# Substitutions in a minibinder against a DUF4262 domain-containing protein

The target is a DUF4262 domain-containing protein.

Target sequence: MSRAPFACRCVLCHDYGDRDAADRADLGIIENVRRHGWHVVMVPEDEIGPGFAYTIGLSHTHGVPELALFGLDVHTMHRMLNALGDRAAAGAVPADGQEHEGIAEGRRVALRNVDLRWYRTFFGRAIRFYRRPPFPVLQVTWPDAQGRFHGEEGAGDEHRESQPQLWLPPDEHPAGVWTVEL

Starting binder: SDDEGVEQVDGDGSIVTPDKKRLDRLILIMRLRVEALAARIGDPERARELRERLEELIEKAREEYRANGLKFPIETFKRFLKEFEALLKEFQ

Computed backbone of the complex, before any changes:
């Protein structure tokens, strides 16, 4: 996979000369990446739609894609992302098409590539950290109660709306809570 | 640093506040809509003017957020959306 080719040029790898302009949130991200290897940004659900969470630092620290997860409670997503991060720290290389057991209780999760055109929509803090997109991102997808993933026959409507399909370009994605249309 | 709108969690994460989420969503909407409109403007000077006006409006929203103790209530979001729609009409 892309273990070696990602040439990290993030704010820890390069002096961009603007560290004194970083806000407190960016400084917290930098500190967590330095201390823990990665940081998890959590965006809770609200009146508009479901929440999401993503990692910053897995590429810098371990040379693997960042991970993004949608539609669950933010603390649940935090634990799941850290569990996958721990596997990466132990030498796993997360990649498109993989399935992982033991991350979500009683169900497998599946990893899918994220089209870079979604980065501005969801991963603004990762953009500020890495400075030079594209940095690789995988979406962690989870199945419905019958074990069906988005797009499989019989998948429920509620499950379909809880997770975007970030492997699709934004202009091919159905309009809804995850798209920015007025 | 005036863009805090997060709370630290468990020493390895952060949660975006509702006010920050609203501000970020406003800015995203405005940028994407302006990119689409500017791509269709034939006059490069007019497209450049639109982009300058967009950045002024974004900074105005950020300044209001900062001046209000990192608050961006829904009424403020709606008011900025109205101002933005007026801006788009000037260039359509």
């Amino acid at each position: 996979m892309s273990r070696a080719p990602f040439a990290c040029r993030c704010v820890l790898c390069h002096d961009y000369g603007d560290r004194d302009a970083a806000d407190r949130a960016d400084l917290g991200i930098i500190e967590n990446v330095r201390r823990h290897g990665w940081h998890v940004v959590m965006v809770p659900e609200d009146e508009i739609g479901p929440g999401f969470a993503y990692t910053i630092g897995l590429s810098h620290t371990h040379g693997v894609p960042e991970l993004a997860l949608f539609g669950l409670d933010v603390h649940t997503m935090h634990r799941m992302l850290n569990a996958l991060g721990d596997r990466a720290a132990a030498g796993a290389v997360p990649a498109d098409g993989q399935e992982h057991e033991g991350i979500a209780e009683g169900r497998r999760v599946a990893l899918r590539n994220v089209d870079l055109r979604w980065y501005r929509t969801f991963f603004g803090r990762a953009i500020r950290f890495y400075r030079r997109p594209p940095f690789p991102v995988l979406q962690v997808t989870w199945p419905d109660a019958q074990g069906r993933f988005h797009g499989e026959e019989g998948a429920g409507d509620e499950h379909r709306e809880s997770q975007p399909q970030l492997w699709l370009p934004p202009d091919e994605h159905p309009a809804g809570v995850w798209t920015v249309e007025l | 640093s005036d863009d805090e709108g997060v709370e630290q969690v468990d020493g390895d994460g952060s949660i975006v506040t509702p006010d920050k989420k609203r501000l970020d969503r406003l800015i995203l909407i405005m940028r994407l809509r302006v990119e689409a409109l500017a791509a269709r403007i034939g006059d490069p000077e007019r497209a450049r003017e639109l982009r300058e006006r967009l950045e002024e409006l974004i900074e105005k929203a950020r300044e209001e957020y900062r001046a209000n103790g990192l608050k961006f209530p829904i009424e403020t979001f709606k008011r900025f959306l109205k101002e933005f729609e007026a801006l788009l009409k000037e260039f359509q």

All structures and changes in binding described here are computed predictions, not experimental observations.

## Ile15 to Asp and Lys21 to Ile

In the starting binder, the initial working design, Ile15 rests on the target's Met42 and Pro44. Binder Lys21 touches target Val43, hydrogen-bonds to the Pro44 backbone and forms a salt bridge with Asp46. They become Asp and Ile, respectively, and what follows is a large predicted impairment of binding.

The mutant has no reliable bound pose. Placing a charge against a hydrophobic patch and removing the lysine's polar bonds could each contribute.

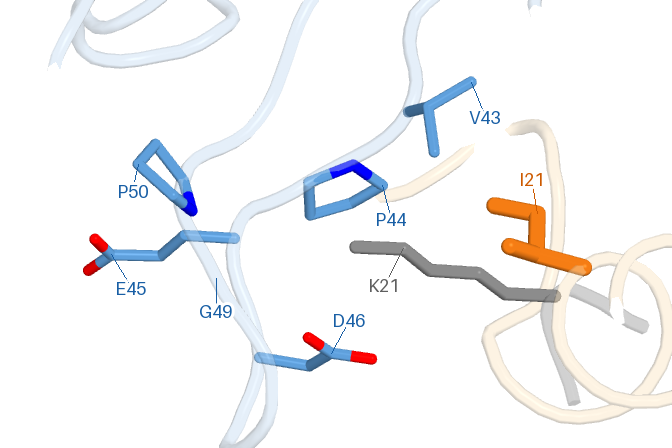
Lys21 to Ile, overlaid on the earlier pose near target Val43, Pro44 and Asp46, with the old side chain gray, the new one orange and target residues blue. Here and below, any dashes link polar atoms that lie close in one sampled model; only those that persist from model to model count as bonds in the text.

## Asp10 to Gly and Ile15 to Leu

Binder Asp10 lies in a loop without lasting target contact, while Ile15, on the second strand, meets target Met42 and Pro44. Gly and Leu in their places: essentially no change in predicted binding.

Leu15 covers the same two residues, suggesting that a similar hydrophobic side chain can serve here. Neither substitution is kept.

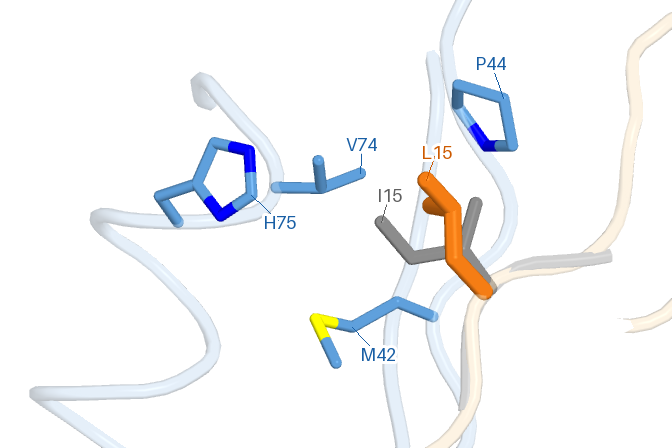
Ile15 to Leu beside target Met42, Pro44, Val74 and His75.

## Val9 to Trp and Ile29 to Met

Val9, on the binder's first strand, touches target Met42, and Ile29, on its first helix, touches target Val180. After substitution to Trp and Met, predicted affinity is lower, so the working design stays.

Both contacts survive, with Trp9 also reaching target His75 and His78, and Met29 target Leu182. However, binder Leu32 leaves target Val180, and binder Glu35 loses its salt bridge to target Arg120. The larger residues may unseat that end of the helix.

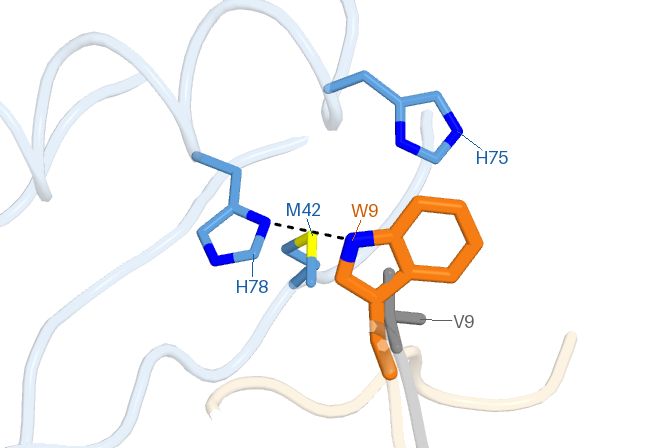
Val9 to Trp with target Met42, His75 and His78.

## Gly11 to Gln and Gly13 to Gln

Binder Gly11, in the loop before the second strand, hydrogen-bonds through its backbone to target His36. Binder Gly13, within that strand, grazes target Asn32, His39, Val40 and Met42. Think of Gln at both positions as a large downgrade to predicted binding.

No dependable pose emerges, and the glycines stay. One or both sites may lack room for a side chain or need glycine's backbone freedom.

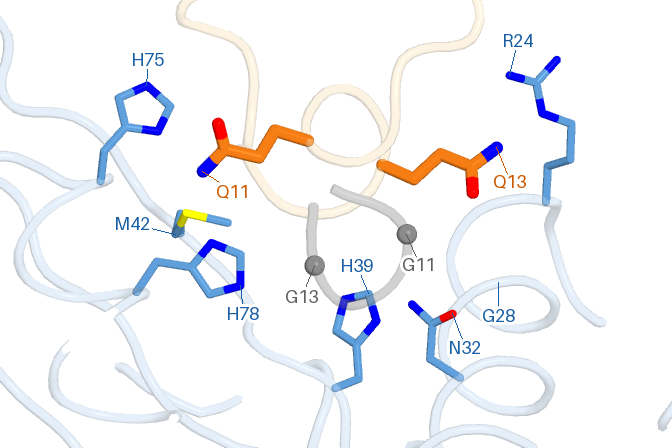
Gly11 to Gln and Gly13 to Gln, overlaid on the earlier pose near target Asn32, His39, Met42 and His78.

## Glu4 to Leu and Asp10 to Glu

Binder Glu4 forms a salt bridge with target Arg24, whereas binder Asp10 has no regular partner. Changing them to Leu and Glu leaves the binder about as sticky toward the target in the model.

Leu4 loses the contact, Glu10 brushes target His75 and His78, and binder Asp12 gains a hydrogen bond to target His36. The salt bridge seems dispensable, unless these gains offset it. The mutant is not carried forward.

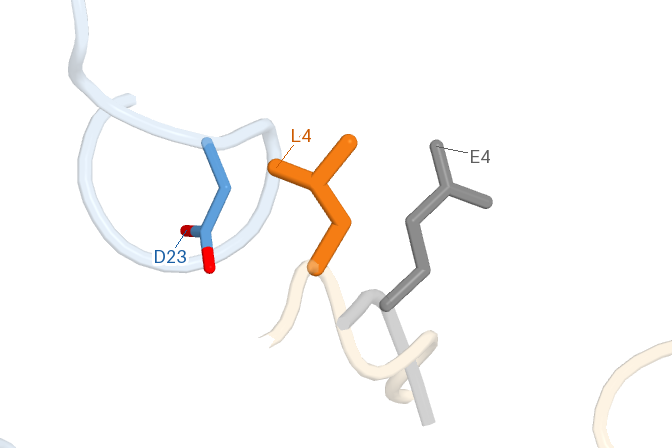
Glu4 to Leu near target Asp23, with the old binder overlaid on the new pose.

## Ser14 to Ala and Leu28 to Tyr

Binder Ser14 hydrogen-bonds to target His39 and pairs its backbone with target Val40 and Met42. Binder Leu28 lies against target Thr121 and Val180. The model says that Ala and Tyr here greatly weaken the interface, and both are dropped.

Ala14 keeps the strand pairing but loses the His39 bond. Tyr28 trades Val180 for a hydrogen bond to the target's Trp178 backbone, the binder shifts, and its Glu35 parts from target Arg120. Either the missing serine hydroxyl or the bulky ring could be responsible.

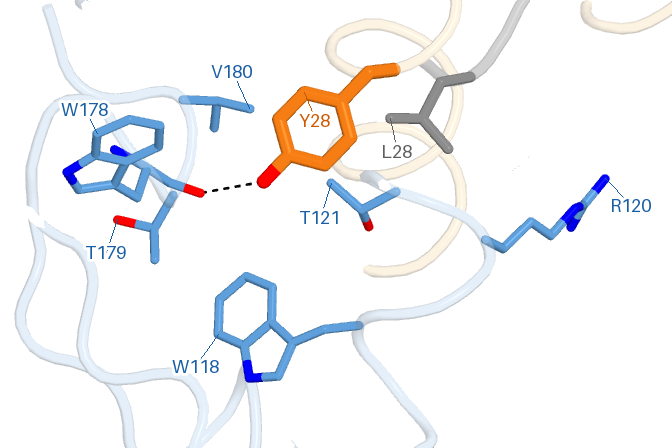
Leu28 to Tyr among target Arg120, Thr121, Trp178 and Val180.

## Ile15 to His and Lys20 to Asn

Binder Ile15 covers target Met42 and Pro44, and binder Lys20 sits near the similarly charged target Arg125. They are changed to His and Asn. What follows for predicted binding is severe impairment.

The mutant cannot be placed with confidence and is discarded. As with Asp, a polar residue at position 15 may suit the hydrophobic patch poorly, though neither was tested alone.

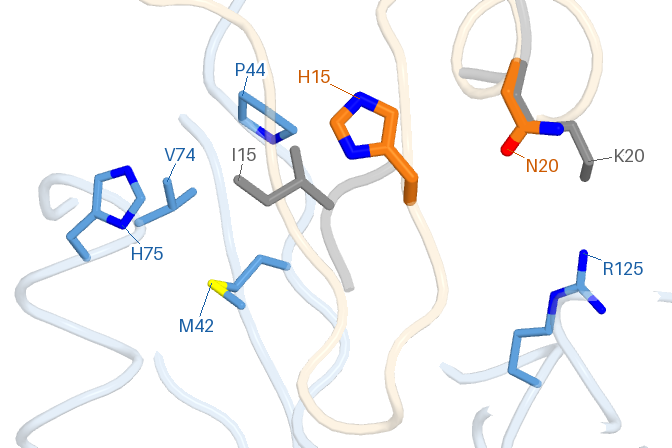
Ile15 to His and Lys20 to Asn, overlaid on the earlier pose near target Met42, Pro44 and Arg125.

## Lys21 to Phe and Leu32 to Ala

Binder Lys21 bonds to target Asp46 and the Pro44 backbone, while binder Leu32 leans on target Val180. Phe and Ala in their places: a worse predicted binder, which is not kept.

Phe21 reaches target Phe52, Thr121 and Phe122 but gives up the lysine's polar bonds. Ala32 falls out of contact, and binder Glu35 loses target Arg120. These losses apparently outweigh the gains, which include a salt bridge from binder Arg22 to target Asp46.

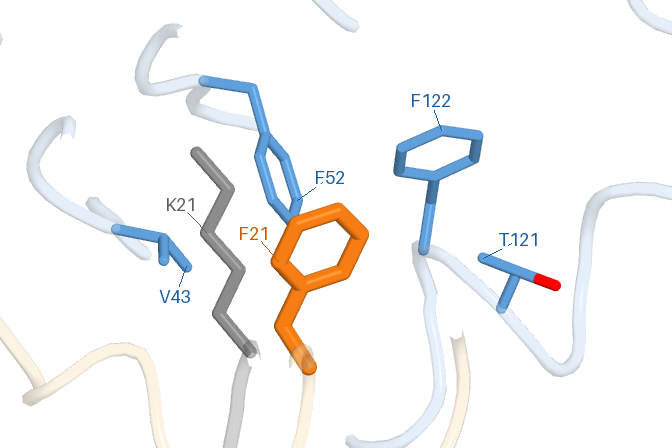
Lys21 to Phe near target Val43, Phe52, Thr121 and Phe122, with the old binder overlaid on the new pose.

## Asp3 to Asn and Lys20 to Ile

The backbone of binder Asp3 hydrogen-bonds to target Arg125, the positive residue near binder Lys20. After the change to Asn3 and Ile20, computed affinity is lower, and the working design stands.

Asn3 only skims target Arg24, Ile20 finds no stable partner, and binder Leu32 leaves target Val180. Removing a like-charge pairing might be expected to help, but any benefit seems smaller than the losses.

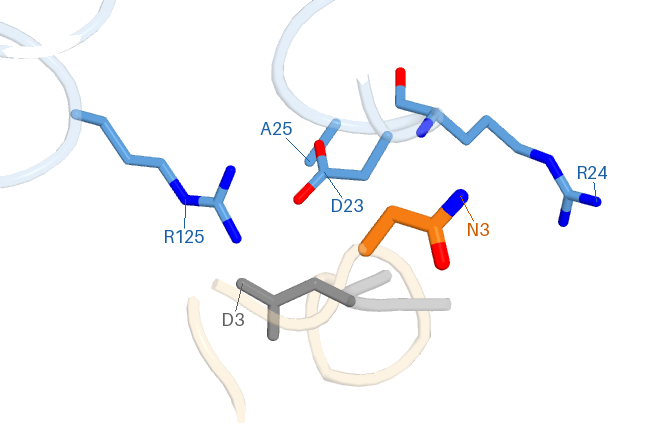
Asp3 to Asn with target Asp23, Arg24, Ala25 and Arg125.

## Gly11 to Ala and Lys20 to Tyr

Binder Gly11 makes its backbone bond to target His36, and binder Lys20 neighbors target Arg125. Think of Ala and Tyr here as a major downgrade to modelled binding.

The mutant has no convincing pose and is set aside. The loop may not tolerate even a methyl group at position 11, although losing Lys20 could also matter.

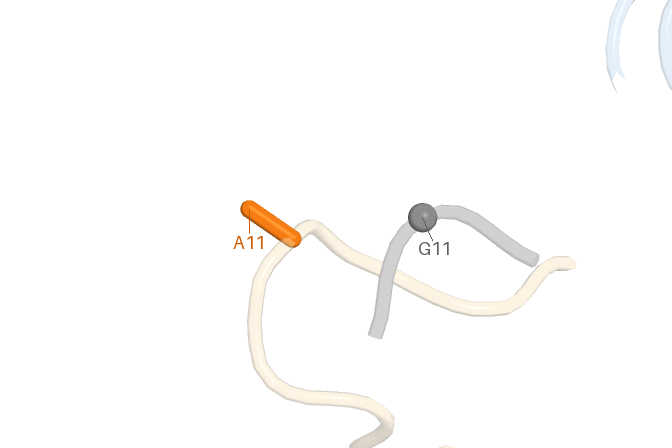
Gly11 to Ala, with no target residue near enough to be drawn.

## Val16 to Ala and Glu35 to Arg

Binder Val16 pairs its backbone with target Met42 and touches target Val43, while binder Glu35 forms the salt bridge to target Arg120. Substituting Ala and Arg is predicted to render the binder far less sticky.

No trustworthy pose is found, so reasons are tentative: Ala offers less hydrophobic surface, and Arg could repel Arg120. Neither is retained.

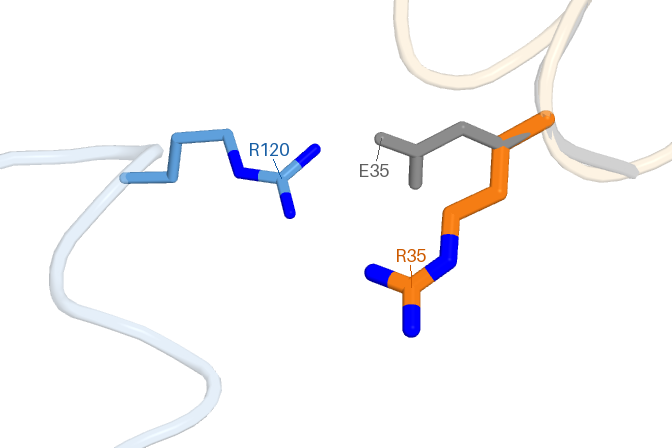
Glu35 to Arg, overlaid on the earlier pose beside target Arg120.

## Asp3 to Tyr and Lys20 to Arg

Binder Asp3 bonds through its backbone to target Arg125, with binder Lys20 nearby. The model says that Tyr3 and Arg20 leave the interface about as strong, and the working design is unchanged.

Tyr3 merely grazes target Asp23, so the backbone bond appears inessential. Arg20 lies near target Arg125 and Arg128. Unlike the mutants with Asn, Ile or Tyr there, this one keeps the positive charge, but the contacts do not explain why that would help.

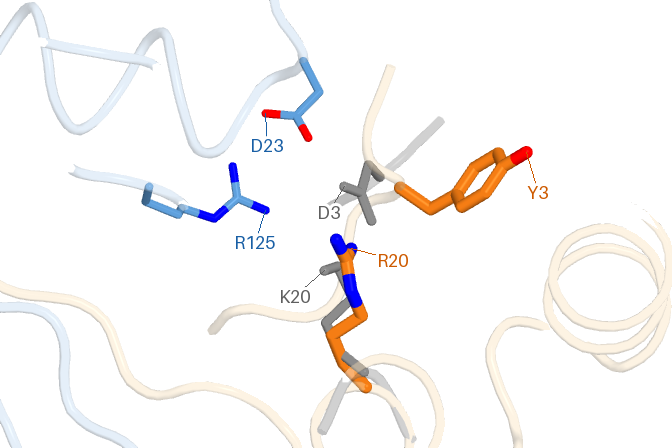
Asp3 to Tyr and Lys20 to Arg with target Asp23 and Arg125.

## Asp3 to Asn and Arg22 to Leu

Binder Asp3 bonds to target Arg125, and binder Arg22 forms a salt bridge with target Glu47. They become Asn and Leu, and a large impairment of predicted binding follows.

Asn3 brushes target Arg24, and Leu22 settles against target Ile48. The earlier Asn3 mutant suffers less, which hints that losing the positive charge beside the target's acidic loop is costly. Both substitutions are dropped.

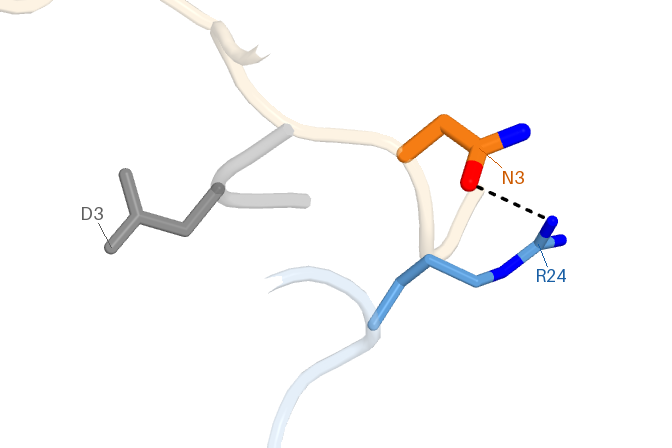
Asp3 to Asn near target Arg24, with the old binder overlaid on the new pose.

## Asp12 to Thr and Leu28 to Tyr

Binder Asp12 touches target His36, pairs its backbone with Val40 and hydrogen-bonds to His78 and Asn82. Binder Leu28 contacts target Thr121 and Val180. Thr and Tyr instead: a worse binder by prediction, and not adopted.

Thr12 loses the bonds to His78 and Asn82, and Tyr28 holds only Thr121. Both Tyr28 mutants lose the bridge from binder Glu35 to target Arg120, so the ring may displace the helix.

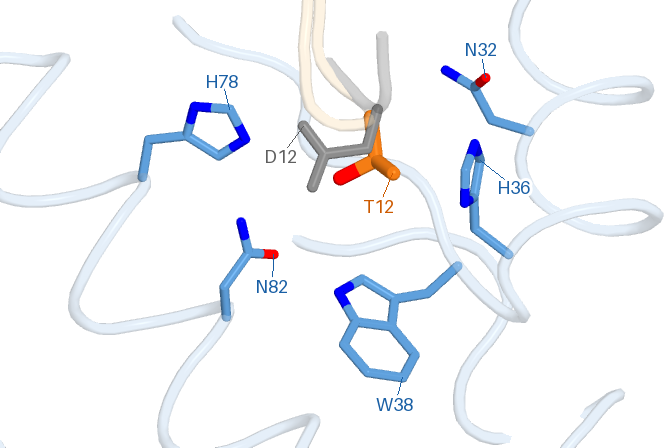
Asp12 to Thr among target Asn32, His36, His78 and Asn82.

## Asp12 to Gly and Asp24 to Glu

Binder Asp12 engages target His36, Val40, His78 and Asn82, while Asp24, on the binder's first helix, has no persistent contact. After the change to Gly12 and Glu24, predicted affinity is higher, and this mutant becomes the working design.

Gly12 keeps the Val40 pairing, and the backbone of binder Gly11 now bonds to His78 and Asn82, although binder Val9 leaves target Met42. Removing the side chain may let the loop approach in a way Thr does not. Glu24 has no steady partner here but could help by favoring the helix.

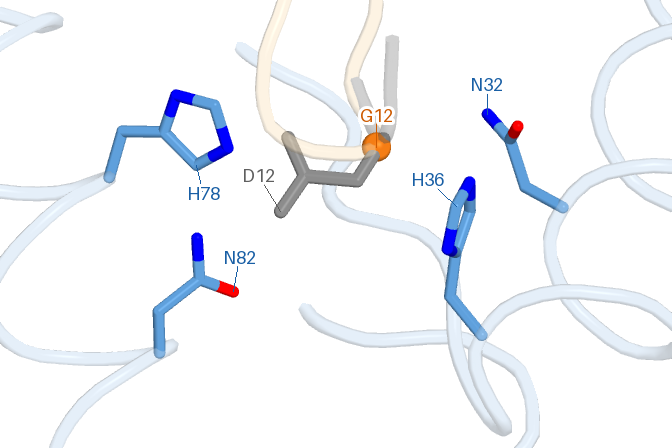
Asp12 to Gly with target Asn32, His36, His78 and Asn82.

## Lys21 to His and Leu32 to Gln

In this working design, Lys21 engages target Val43, Pro44 and Asp46, and Leu32 rests on target Arg120 and Val180. Think of His and Gln here as a large upgrade to predicted binding. Both join the working design.

His21 nestles against target Val43, Phe52 and Phe122 and hydrogen-bonds to the Thr121 backbone, while Gln32 hydrogen-bonds to Arg120. The binder repositions, bringing its Pro18 onto target Val43, Pro44 and Asp46 and giving up some contacts, including its Arg22 bridge to target Glu47. Histidine may succeed by combining ring packing with a bond that Phe cannot make, but Gln32 may share the credit.

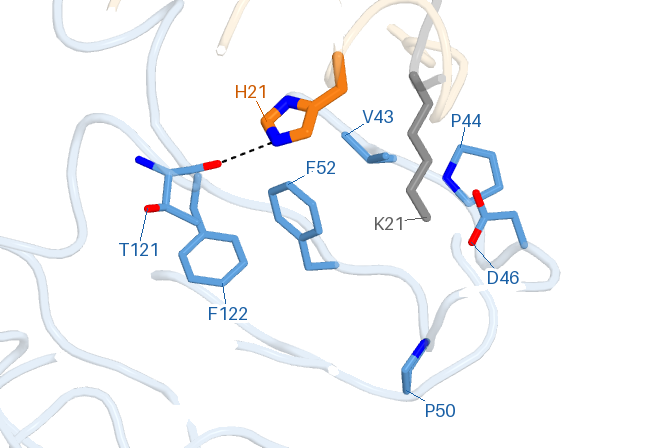
Lys21 to His among target Val43, Asp46, Phe52, Thr121 and Phe122.

## Thr17 to Gly and His21 to Phe

Binder Thr17 lightly touches target Val43 and Pro44, and binder His21 sits against target Val43, Phe52 and Phe122, bonded to Thr121. Gly17 and Phe21 render the binder much less sticky in the model and are not kept.

Phe21 retains the hydrophobic contacts but not the hydrogen bond. Binder Pro18 leaves Val43, and binder Arg22 and Arg25 each lose a contact with target Glu181. This supports a role for the histidine's bond, though Gly17, now out of contact, may also loosen the loop before the helix.

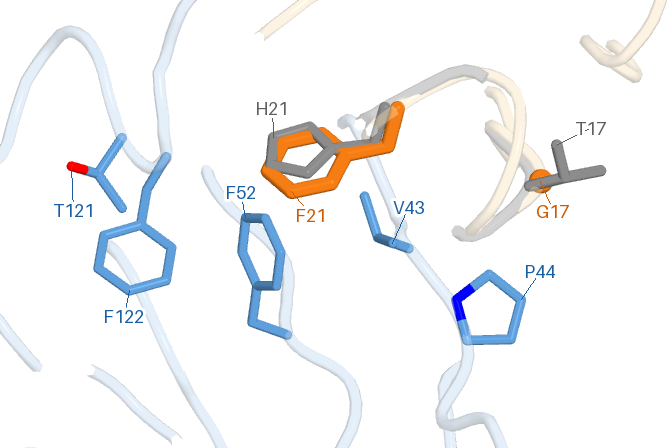
Thr17 to Gly and His21 to Phe with target Val43, Pro44, Phe52, Thr121 and Phe122.

## Asp2 to Asn and Pro18 to Glu

Binder Asp2 lies against the similarly charged target Asp23, and binder Pro18 against target Val43, Pro44 and Asp46. The model says that Asn2 and Glu18 sharply weaken the interface, so neither is adopted.

Asn2 loses contact, and the pose moves. Glu18 forms a salt bridge with target Arg125, while binder Glu24 loses its own bridge to that residue and binder Arg22 loses target Glu181. The new charge pair probably cannot repay these losses and the proline's packing.

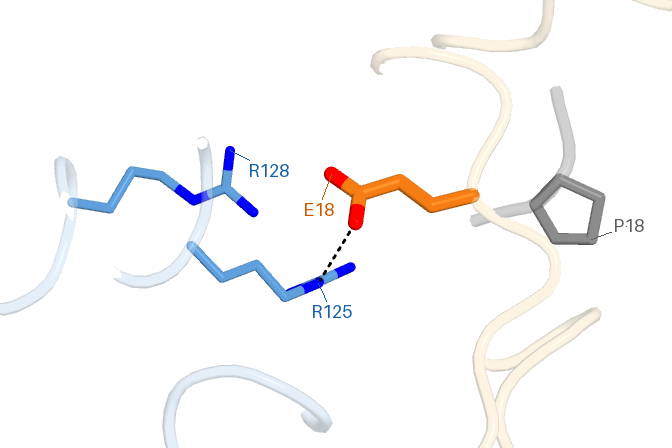
Pro18 to Glu near target Arg125 and Arg128, with the old binder overlaid on the new pose.

## Asp12 to Gly, Lys21 to His, Asp24 to Glu and Leu32 to Gln combined

The best design carries these four substitutions. It has a confidently modelled interface and is predicted to bind far better than the start.

Final binder: SDDEGVEQVDGGGSIVTPDKHRLERLILIMRQRVEALAARIGDPERARELRERLEELIEKAREEYRANGLKFPIETFKRFLKEFEALLKEFQ

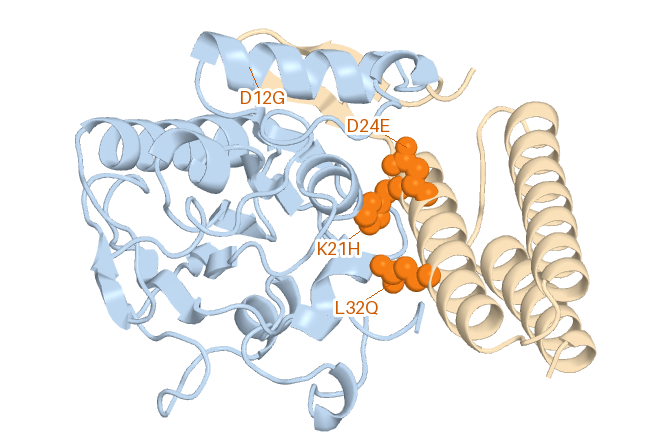
The whole final complex, with the target pale blue, the binder pale orange and side chains that differ from the start as orange spheres.

The predictions favor a binder strand whose positions 12, 14 and 16 pair with the backbone of target Val40 and Met42. They favor glycines at 11 to 13, Ser14 bonded to target His39, and an aliphatic Ile or Leu at 15 over target Met42 and Pro44.

On the binder's first helix, they favor Pro18 against target Val43 and Pro44, and a hydrogen-bonding ring, His21, beside target Phe52, Thr121 and Phe122. Polar partners complete the interface: binder Arg22 for target Asp46 and Glu181, Arg25 for target Glu181, Glu24 for target Arg125, and Gln32 for target Arg120.

Substitutions are tested in pairs, so individual blame is uncertain. Still, the predictions argue against side chains at binder position 11, polar residues at 15, purely hydrophobic ones at 21, Tyr at 28, and loss of Pro18 or the positive charges at 20 and 22.